Substitutions in a nanobody against a Morchella GATA-type domain-containing protein

The nanobody covered a helical face of its target, a GATA-type domain-containing protein from Morchella, along with neighbouring strands and loops. The helix offered small glycines among bulky hydrophobic side chains, while the surrounding surface carried positively charged arginines and lysines. All structures here were computed, and every verdict on binding was a prediction from a modelled interface, not a measurement.

Target sequence: MASADSSRVNDHVSSGSSSGQGAAPPALFEVVKVYPSRGPMTQYRLASATTFTCSRCQRQKTAKLVATRNGQWDALLCNGCYGFIISRE

Starting nanobody: QVQLVESGGGLVQAGGSLRLSCGASGTVSSHGIMGWYRQASGKQRELVASIFTGEPPVYADSVKGRFTISRDNAKNTVYLQMNSLKPEDTAVYYCKAIFFDDDDIEEYWGQGTQVTVSS

Co-folded model of the target and the binder:
Amino acid sequence: MASADSSRVNDHVSSGSSSGQGAAPPALFEVVKVYPSRGPMTQYRLASATTFTCSRCQRQKTAKLVATRNGQWDALLCNGCYGFIISRE
Amino acid sequence: QVQLVESGGGLVQAGGSLRLSCGASGTVSSHGIMGWYRQASGKQRELVASIFTGEPPVYADSVKGRFTISRDNAKNTVYLQMNSLKPEDTAVYYCKAIFFDDDDIEEYWGQGTQVTVSS
Repeated sequence: MASADSSRVNDHVSSGSSSGQGAAPPALFEVVKVYPSRGPMTQYRLASATTFTCSRCQRQKTAKLVATRNGQWDALLCNGCYGFIISRE
Repeated sequence: QVQLVESGGGLVQAGGSLRLSCGASGTVSSHGIMGWYRQASGKQRELVASIFTGEPPVYADSVKGRFTISRDNAKNTVYLQMNSLKPEDTAVYYCKAIFFDDDDIEEYWGQGTQVTVSS
């Protein structure tokens, strides 16, 4: 029973269009559901399976579930890596 | 619906050994992470060991070299061999499993089994 406060992830990052911001999902990732956050981790369900490279395992994935750490959409996590991270809690 | 059932806890003298088992019932994905957590009286629950197919097992520093996690994927069963037990290993031990595929992830906890190590 770990207590996880919701992250206050706002537009505190970035100015302009430079890469590496990650504060909001790119247009390619149409989010249809946001799951309750678990510490810094937030899982999202996408409208359709979308291709991305997992920032932890470096494998290309095509999936409907993705996760961010601290709202960073430029460093997405696949379900396996998300599961691995939350298994440490 | 998946249920996790732990067994193997009990009372043991310091220096002794116990083996915990946790079996998953129901239909589960073959992709999963299984592990053991413990909670001593008055303390927060902590990870003891976890196992994920294709990666080395992970252990808490306090149990490395004494505890060994293993898994029988065909039976969806995880084991924790606990050797050289110490009084500070006294806790309720919980099995945890995370089963997933590309489109779904589900997390399960067992009911817990008491391990008591007498000095």

Residues are numbered sequentially along each chain, without an antibody numbering scheme. At the start, the binder's CDR3 loop lay against the target helix, from N79 to S87, and reached the target's R38, R45, A63 and K64. CDR1, CDR2 and the framework also met the helix. Each round made one substitution in the parent sequence, meaning the best design up to that point.

Round 1. I105F replaced a CDR3 isoleucine that rested against the target's N79 and Y82. Predicted affinity rose sharply, and the variant became the parent sequence. The phenylalanine kept those contacts and also reached the target's Q43, G83 and I86, although the binder's I98 lost touch with S87. The broad ring probably covered a stretch of surface that isoleucine had only partly occupied.

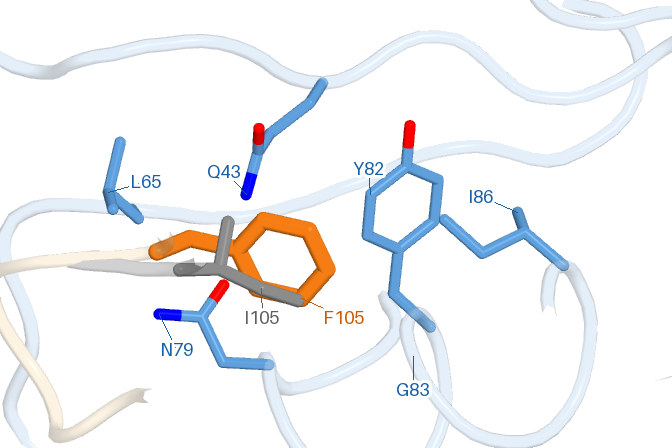
I105F is shown with the old side chain in gray, the new one in orange, and target residues including Q43, N79, Y82 and I86 in blue. Only one of the repeated predictions is pictured each time, with dashes for its possible hydrogen bonds; the text follows the consensus of the predictions, so the two can differ.

Round 2. D103E lengthened an acidic CDR3 residue that touched the target's K64 and hydrogen-bonded to that lysine's backbone, while its own backbone bonded to R45. The modelled interaction was essentially unchanged, so the parent sequence kept D103. Glutamate lost the hydrogen bond to K64 but preserved the other contacts, suggesting that this bond added little.

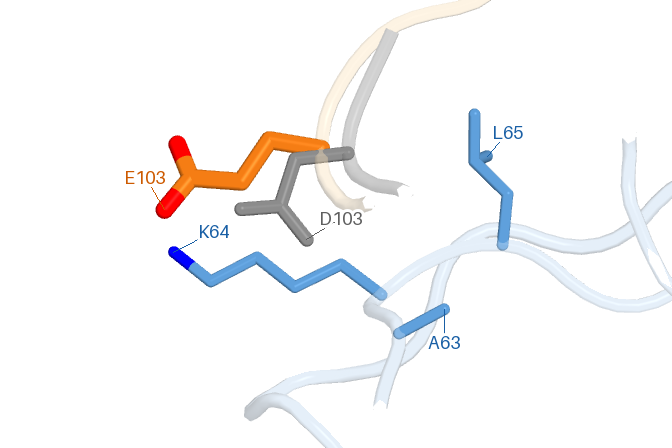
D103E is shown beside target residues A63, K64 and L65.

Round 3. E107S put serine in place of the CDR3 glutamate that formed a salt bridge with the target's R38. The variant was predicted to bind far more weakly and was dropped. It could not be placed reliably on the target. A short, neutral serine cannot make that bridge, and it may have left the binder's nearby K96 repelling R38 with no acid to compensate.

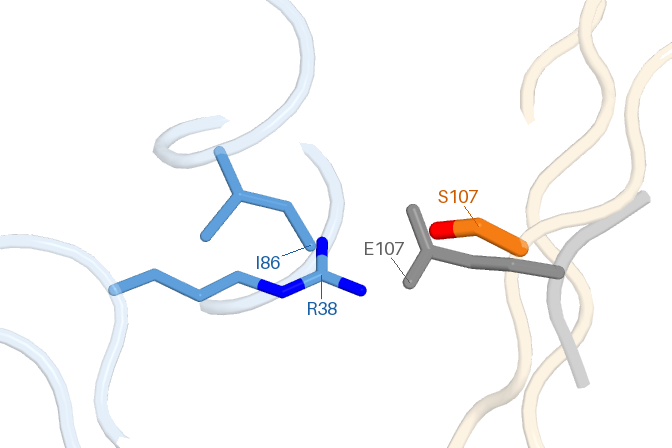
E107S is overlaid on the parent's pose, near target residues R38 and I86.

Round 4. F100I exchanged a CDR3 ring that lay against the target's N79 and G80 for a branched aliphatic side chain. Predicted affinity fell steeply, and F100 stayed. No dependable bound arrangement emerged. Glycine leaves the helix backbone exposed, and a flat ring plausibly fitted there better than isoleucine, though both are hydrophobic.

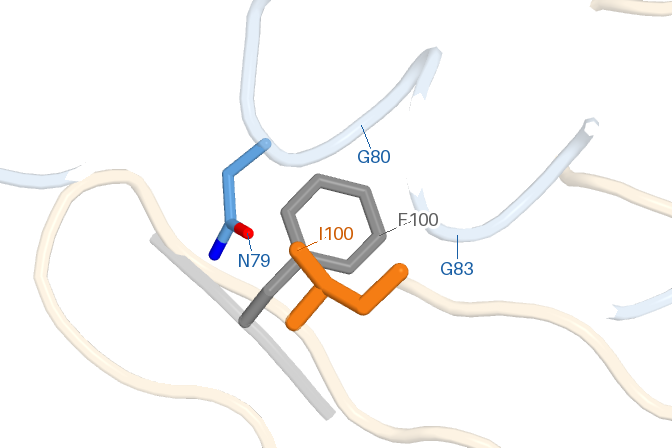
F100I is shown with target residues N79, G80 and G83.

Round 5. F105V shrank the side chain spanning the target's Q43, N79, Y82, G83 and I86. The modelled interaction got much weaker, so the parent sequence retained F105. The variant's position was too uncertain to assign contacts. Valine is smaller even than the original isoleucine, so the result supported the idea that this site rewarded broad coverage.

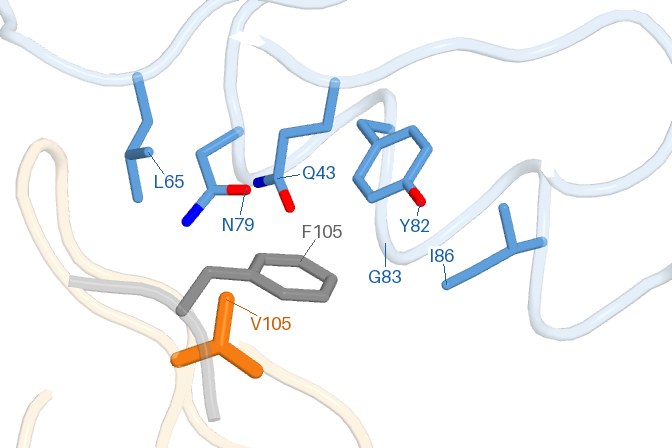
F105V is shown among target residues including Q43, Y82, G83 and I86.

Round 6. F100T placed a small polar residue where the ring met the target's N79 and G80. This variant was predicted to bind more weakly and was set aside. Threonine touched only N79, and the binder's F52 shifted its contact from G80 to S87. Uncovering G80 was a likely cost, though the contacts did not explain why threonine fared less badly than isoleucine.

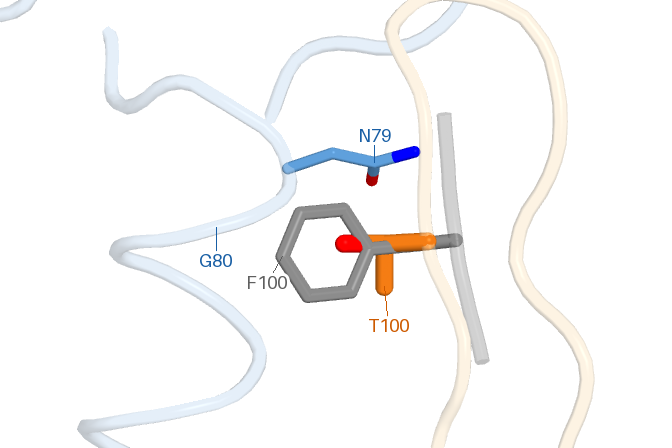
F100T is shown next to target residues N79 and G80.

Round 7. I98V trimmed a methyl group from a CDR3 residue lying against the target's G83 and I86. Predicted affinity fell, and I98 was kept. Valine lost those contacts and merely grazed S87, while the binder's V58 gained contact with R88. The shorter side chain apparently could not reach the helix as well.

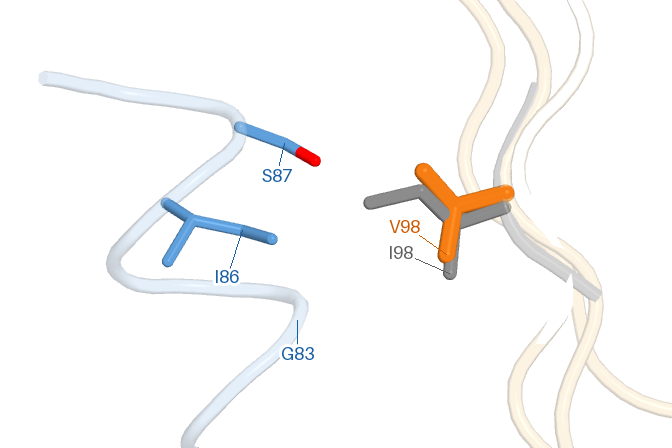
I98V is shown with target residues G83, I86 and S87.

Round 8. E55Q neutralized a CDR2 glutamate that formed a salt bridge with the target's R56 and leaned on F84. The modelled interaction became far weaker, leaving the parent sequence as it was. The variant had no trustworthy binding geometry. Because glutamine nearly matches glutamate in size and shape, the missing charge was the likeliest cause.

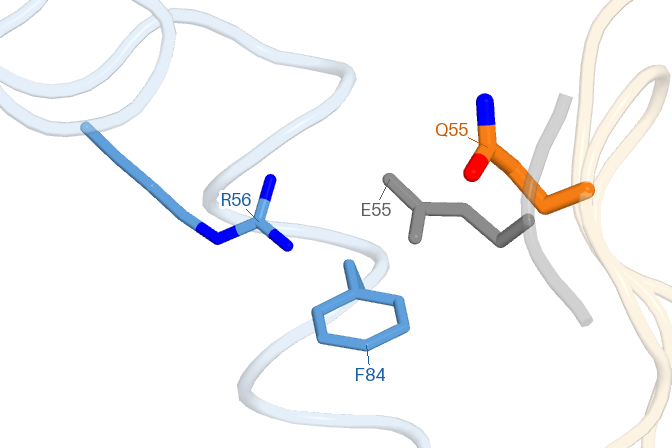
E55Q is overlaid on the parent's pose, beside target residues R56 and F84.

Round 9. D102I altered a CDR3 aspartate that touched the target's A63 and made backbone-to-backbone hydrogen bonds with K64 and L65. Weaker binding was predicted, and the substitution was discarded. Isoleucine touched T62 instead of A63 and kept the bond to K64, but lost the one to L65. Its branched side chain may have nudged the loop out of line with the target strand.

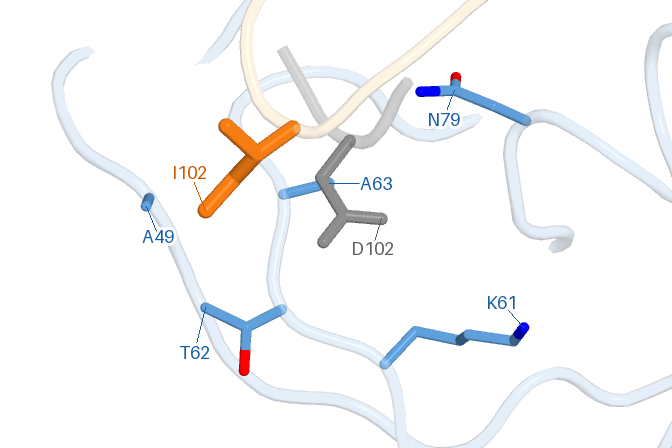
D102I is shown near target residues including K61, T62 and A63.

Round 10. I33Y introduced a large aromatic residue in CDR1, where isoleucine sat against the target's G83. Predicted affinity fell a long way, so I33 remained. Tyrosine contacted S87 instead, and the binder's framework residue Y37 lost its hydrogen bond to the S87 backbone. The ring was probably too bulky for the space over the glycine.

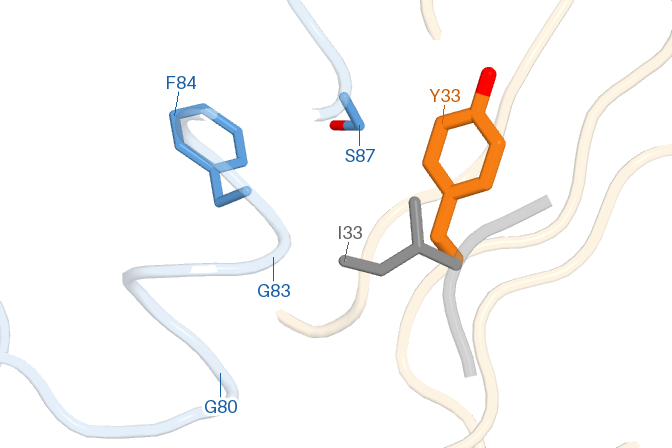
I33Y is shown with target residues G80, G83, F84 and S87.

Round 11. F100Y added a hydroxyl to the ring covering the target's N79 and G80. The variant was predicted to bind more tightly and became the parent sequence, now carrying F100Y/I105F. Tyrosine held the same contacts. Elsewhere, the binder's S50 replaced Y37 in bonding to the target's S87 backbone, and F52 moved from G80 to S87. Keeping the ring while subtly resettling the interface may have helped, but no hydrogen bond from the new hydroxyl to the target appeared.

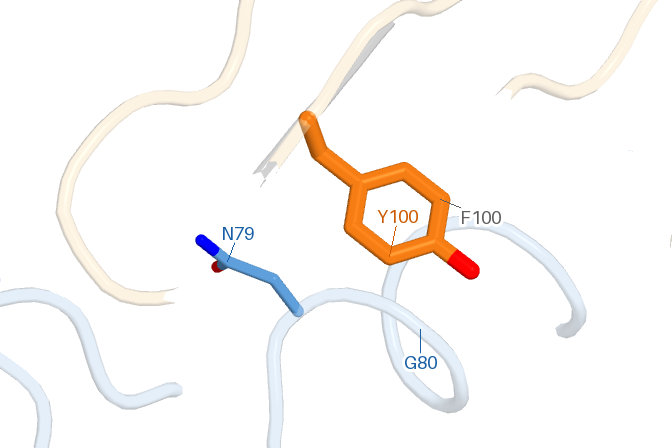
F100Y is shown beside target residues N79 and G80.

Round 12. F52L removed a CDR2 ring in contact with the target's F84 and S87. The modelled interaction weakened, and the parent sequence kept F52. Leucine reached only F84. The bond to the S87 backbone passed from the binder's S50 back to Y37, and its D104 lost a salt bridge with the target's R45. The larger ring may have helped to seat the whole binder.

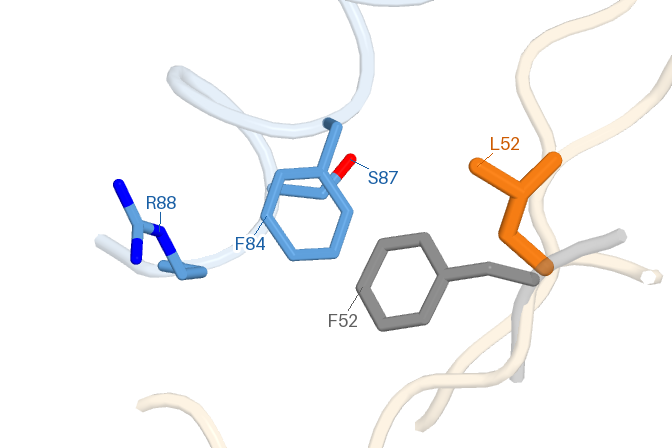
F52L is shown with target residues F84, S87 and R88.

Round 13. I33V shortened the CDR1 side chain resting on the target's G83. Much weaker binding was predicted, and the variant was not carried forward. Valine only brushed G83 and S87. Together with the tyrosine result, this suggested a narrow size requirement, with isoleucine long enough to reach the helix without crowding it.

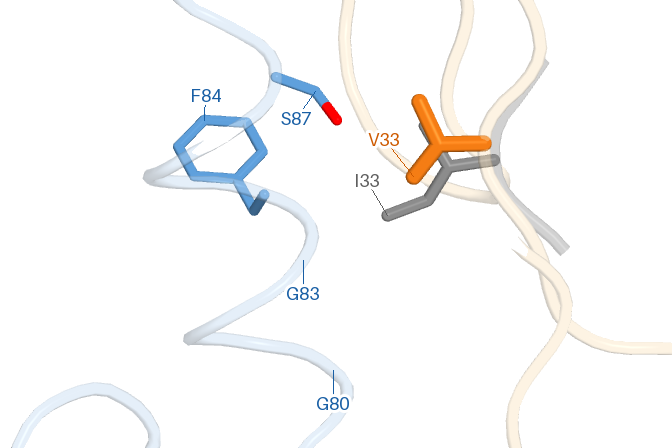
I33V is shown near target residues G80, G83, F84 and S87.

Round 14. E55T put a short, neutral residue in place of the glutamate that paired with the target's R56 and touched F84. Predicted affinity dropped heavily, so E55 stayed. How the variant sat on the target was uncertain. Threonine and glutamine differ in shape but both lack a charge, which again pointed to the salt bridge.

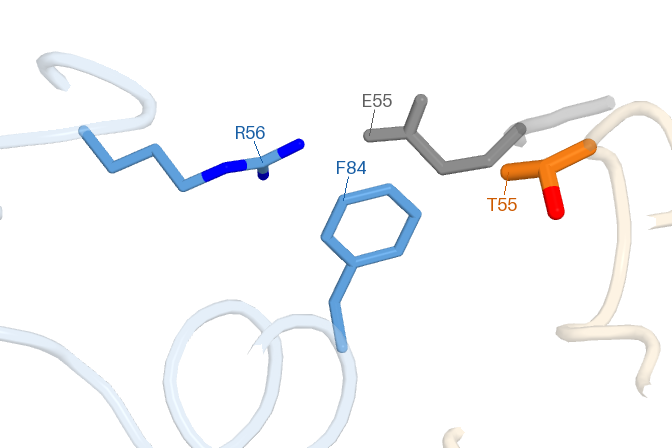
E55T is overlaid on the parent's pose, with target residues R56 and F84.

Round 15. D102F brought a hydrophobic ring to the position that touched the target's A63 and shared a backbone hydrogen bond with K64. The modelled interaction got weaker, and D102 was retained. Phenylalanine still met A63, but the backbone bond disappeared, as did the salt bridge from the binder's D104 to R45. The added bulk may have disturbed this part of CDR3.

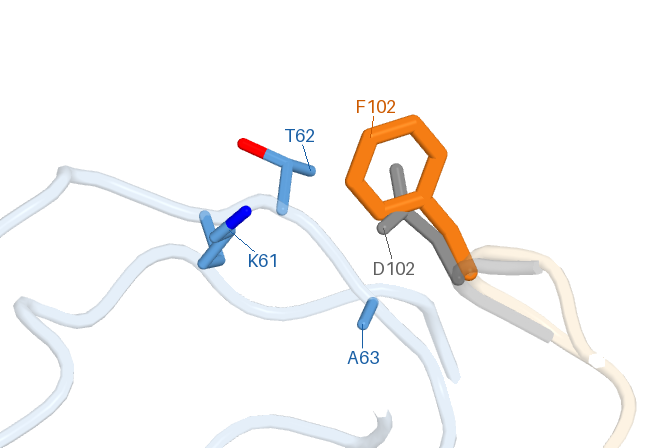
D102F is shown beside target residues K61, T62 and A63.

Round 16. T53S removed a methyl group from a CDR2 residue with no consistent target contact. Predicted affinity held about level, and the parent sequence was left alone. Serine made no lasting contact either, which probably explained the indifference.

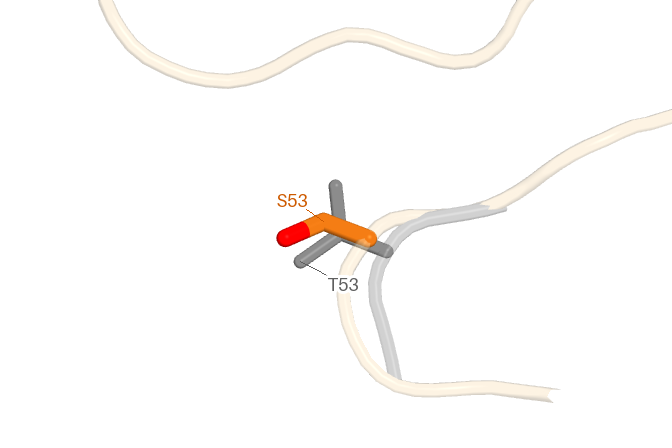
T53S is shown with no target residue close enough to draw.

Round 17. D102Y put tyrosine in place of the aspartate that lay against the target's A63 and bonded through its backbone to K64. The variant was predicted to bind more weakly and was not adopted. Those local contacts survived, but the binder lost the hydrogen bonds from S50 to S87 and from D103 to K64, plus the D104 salt bridge with R45. Every replacement at 102 was larger and uncharged, so either bulk or lost charge could have been responsible.

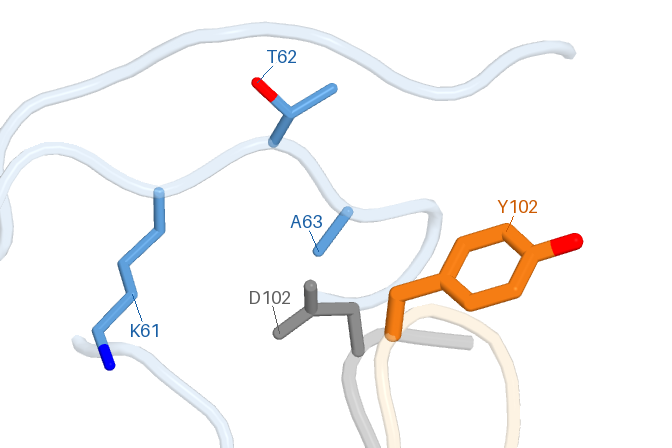
D102Y is shown with target residues K61, T62 and A63.

The best design overall was F100Y/I105F, which had a confidently modelled interface and was predicted to bind far more tightly than the starting nanobody.

Final sequence: QVQLVESGGGLVQAGGSLRLSCGASGTVSSHGIMGWYRQASGKQRELVASIFTGEPPVYADSVKGRFTISRDNAKNTVYLQMNSLKPEDTAVYYCKAIFYDDDDFEEYWGQGTQVTVSS

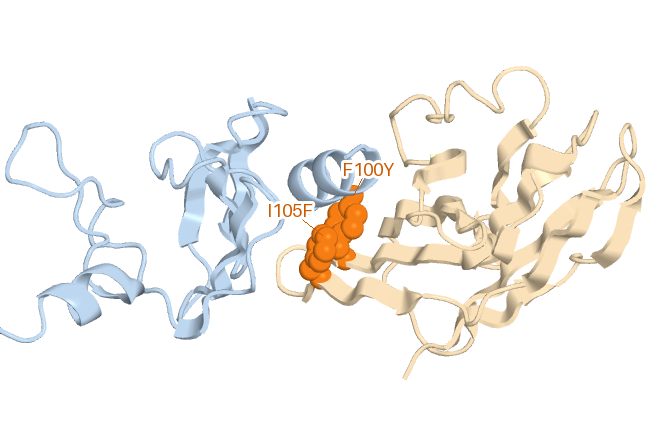
The whole final complex is shown with the target in pale blue, the binder in pale orange, and the F100Y/I105F side chains as orange spheres.

Against this target, the predictions favored close coverage of the helix. In the binder, that meant phenylalanine at 105, reaching from the target's Q43 to I86, and an aromatic ring at 100 over N79 and G80, with tyrosine the best tried. It also meant phenylalanine at 52 against F84 and S87, and isoleucines at 33 and 98 against G83 and I86 respectively.

Around the helix, the predictions favored acidic binder residues: E55 paired with the target's R56, E107 paired with R38, and D102 beside the strand, in a loop whose D104 reached R45. Conservative substitutions at binder positions 53 and 103 made little predicted difference. The changes to avoid, by these models, were neutralizing E55 or E107, giving up the aromatic rings, shortening I33 or I98, and placing bulky residues at 33 or 102.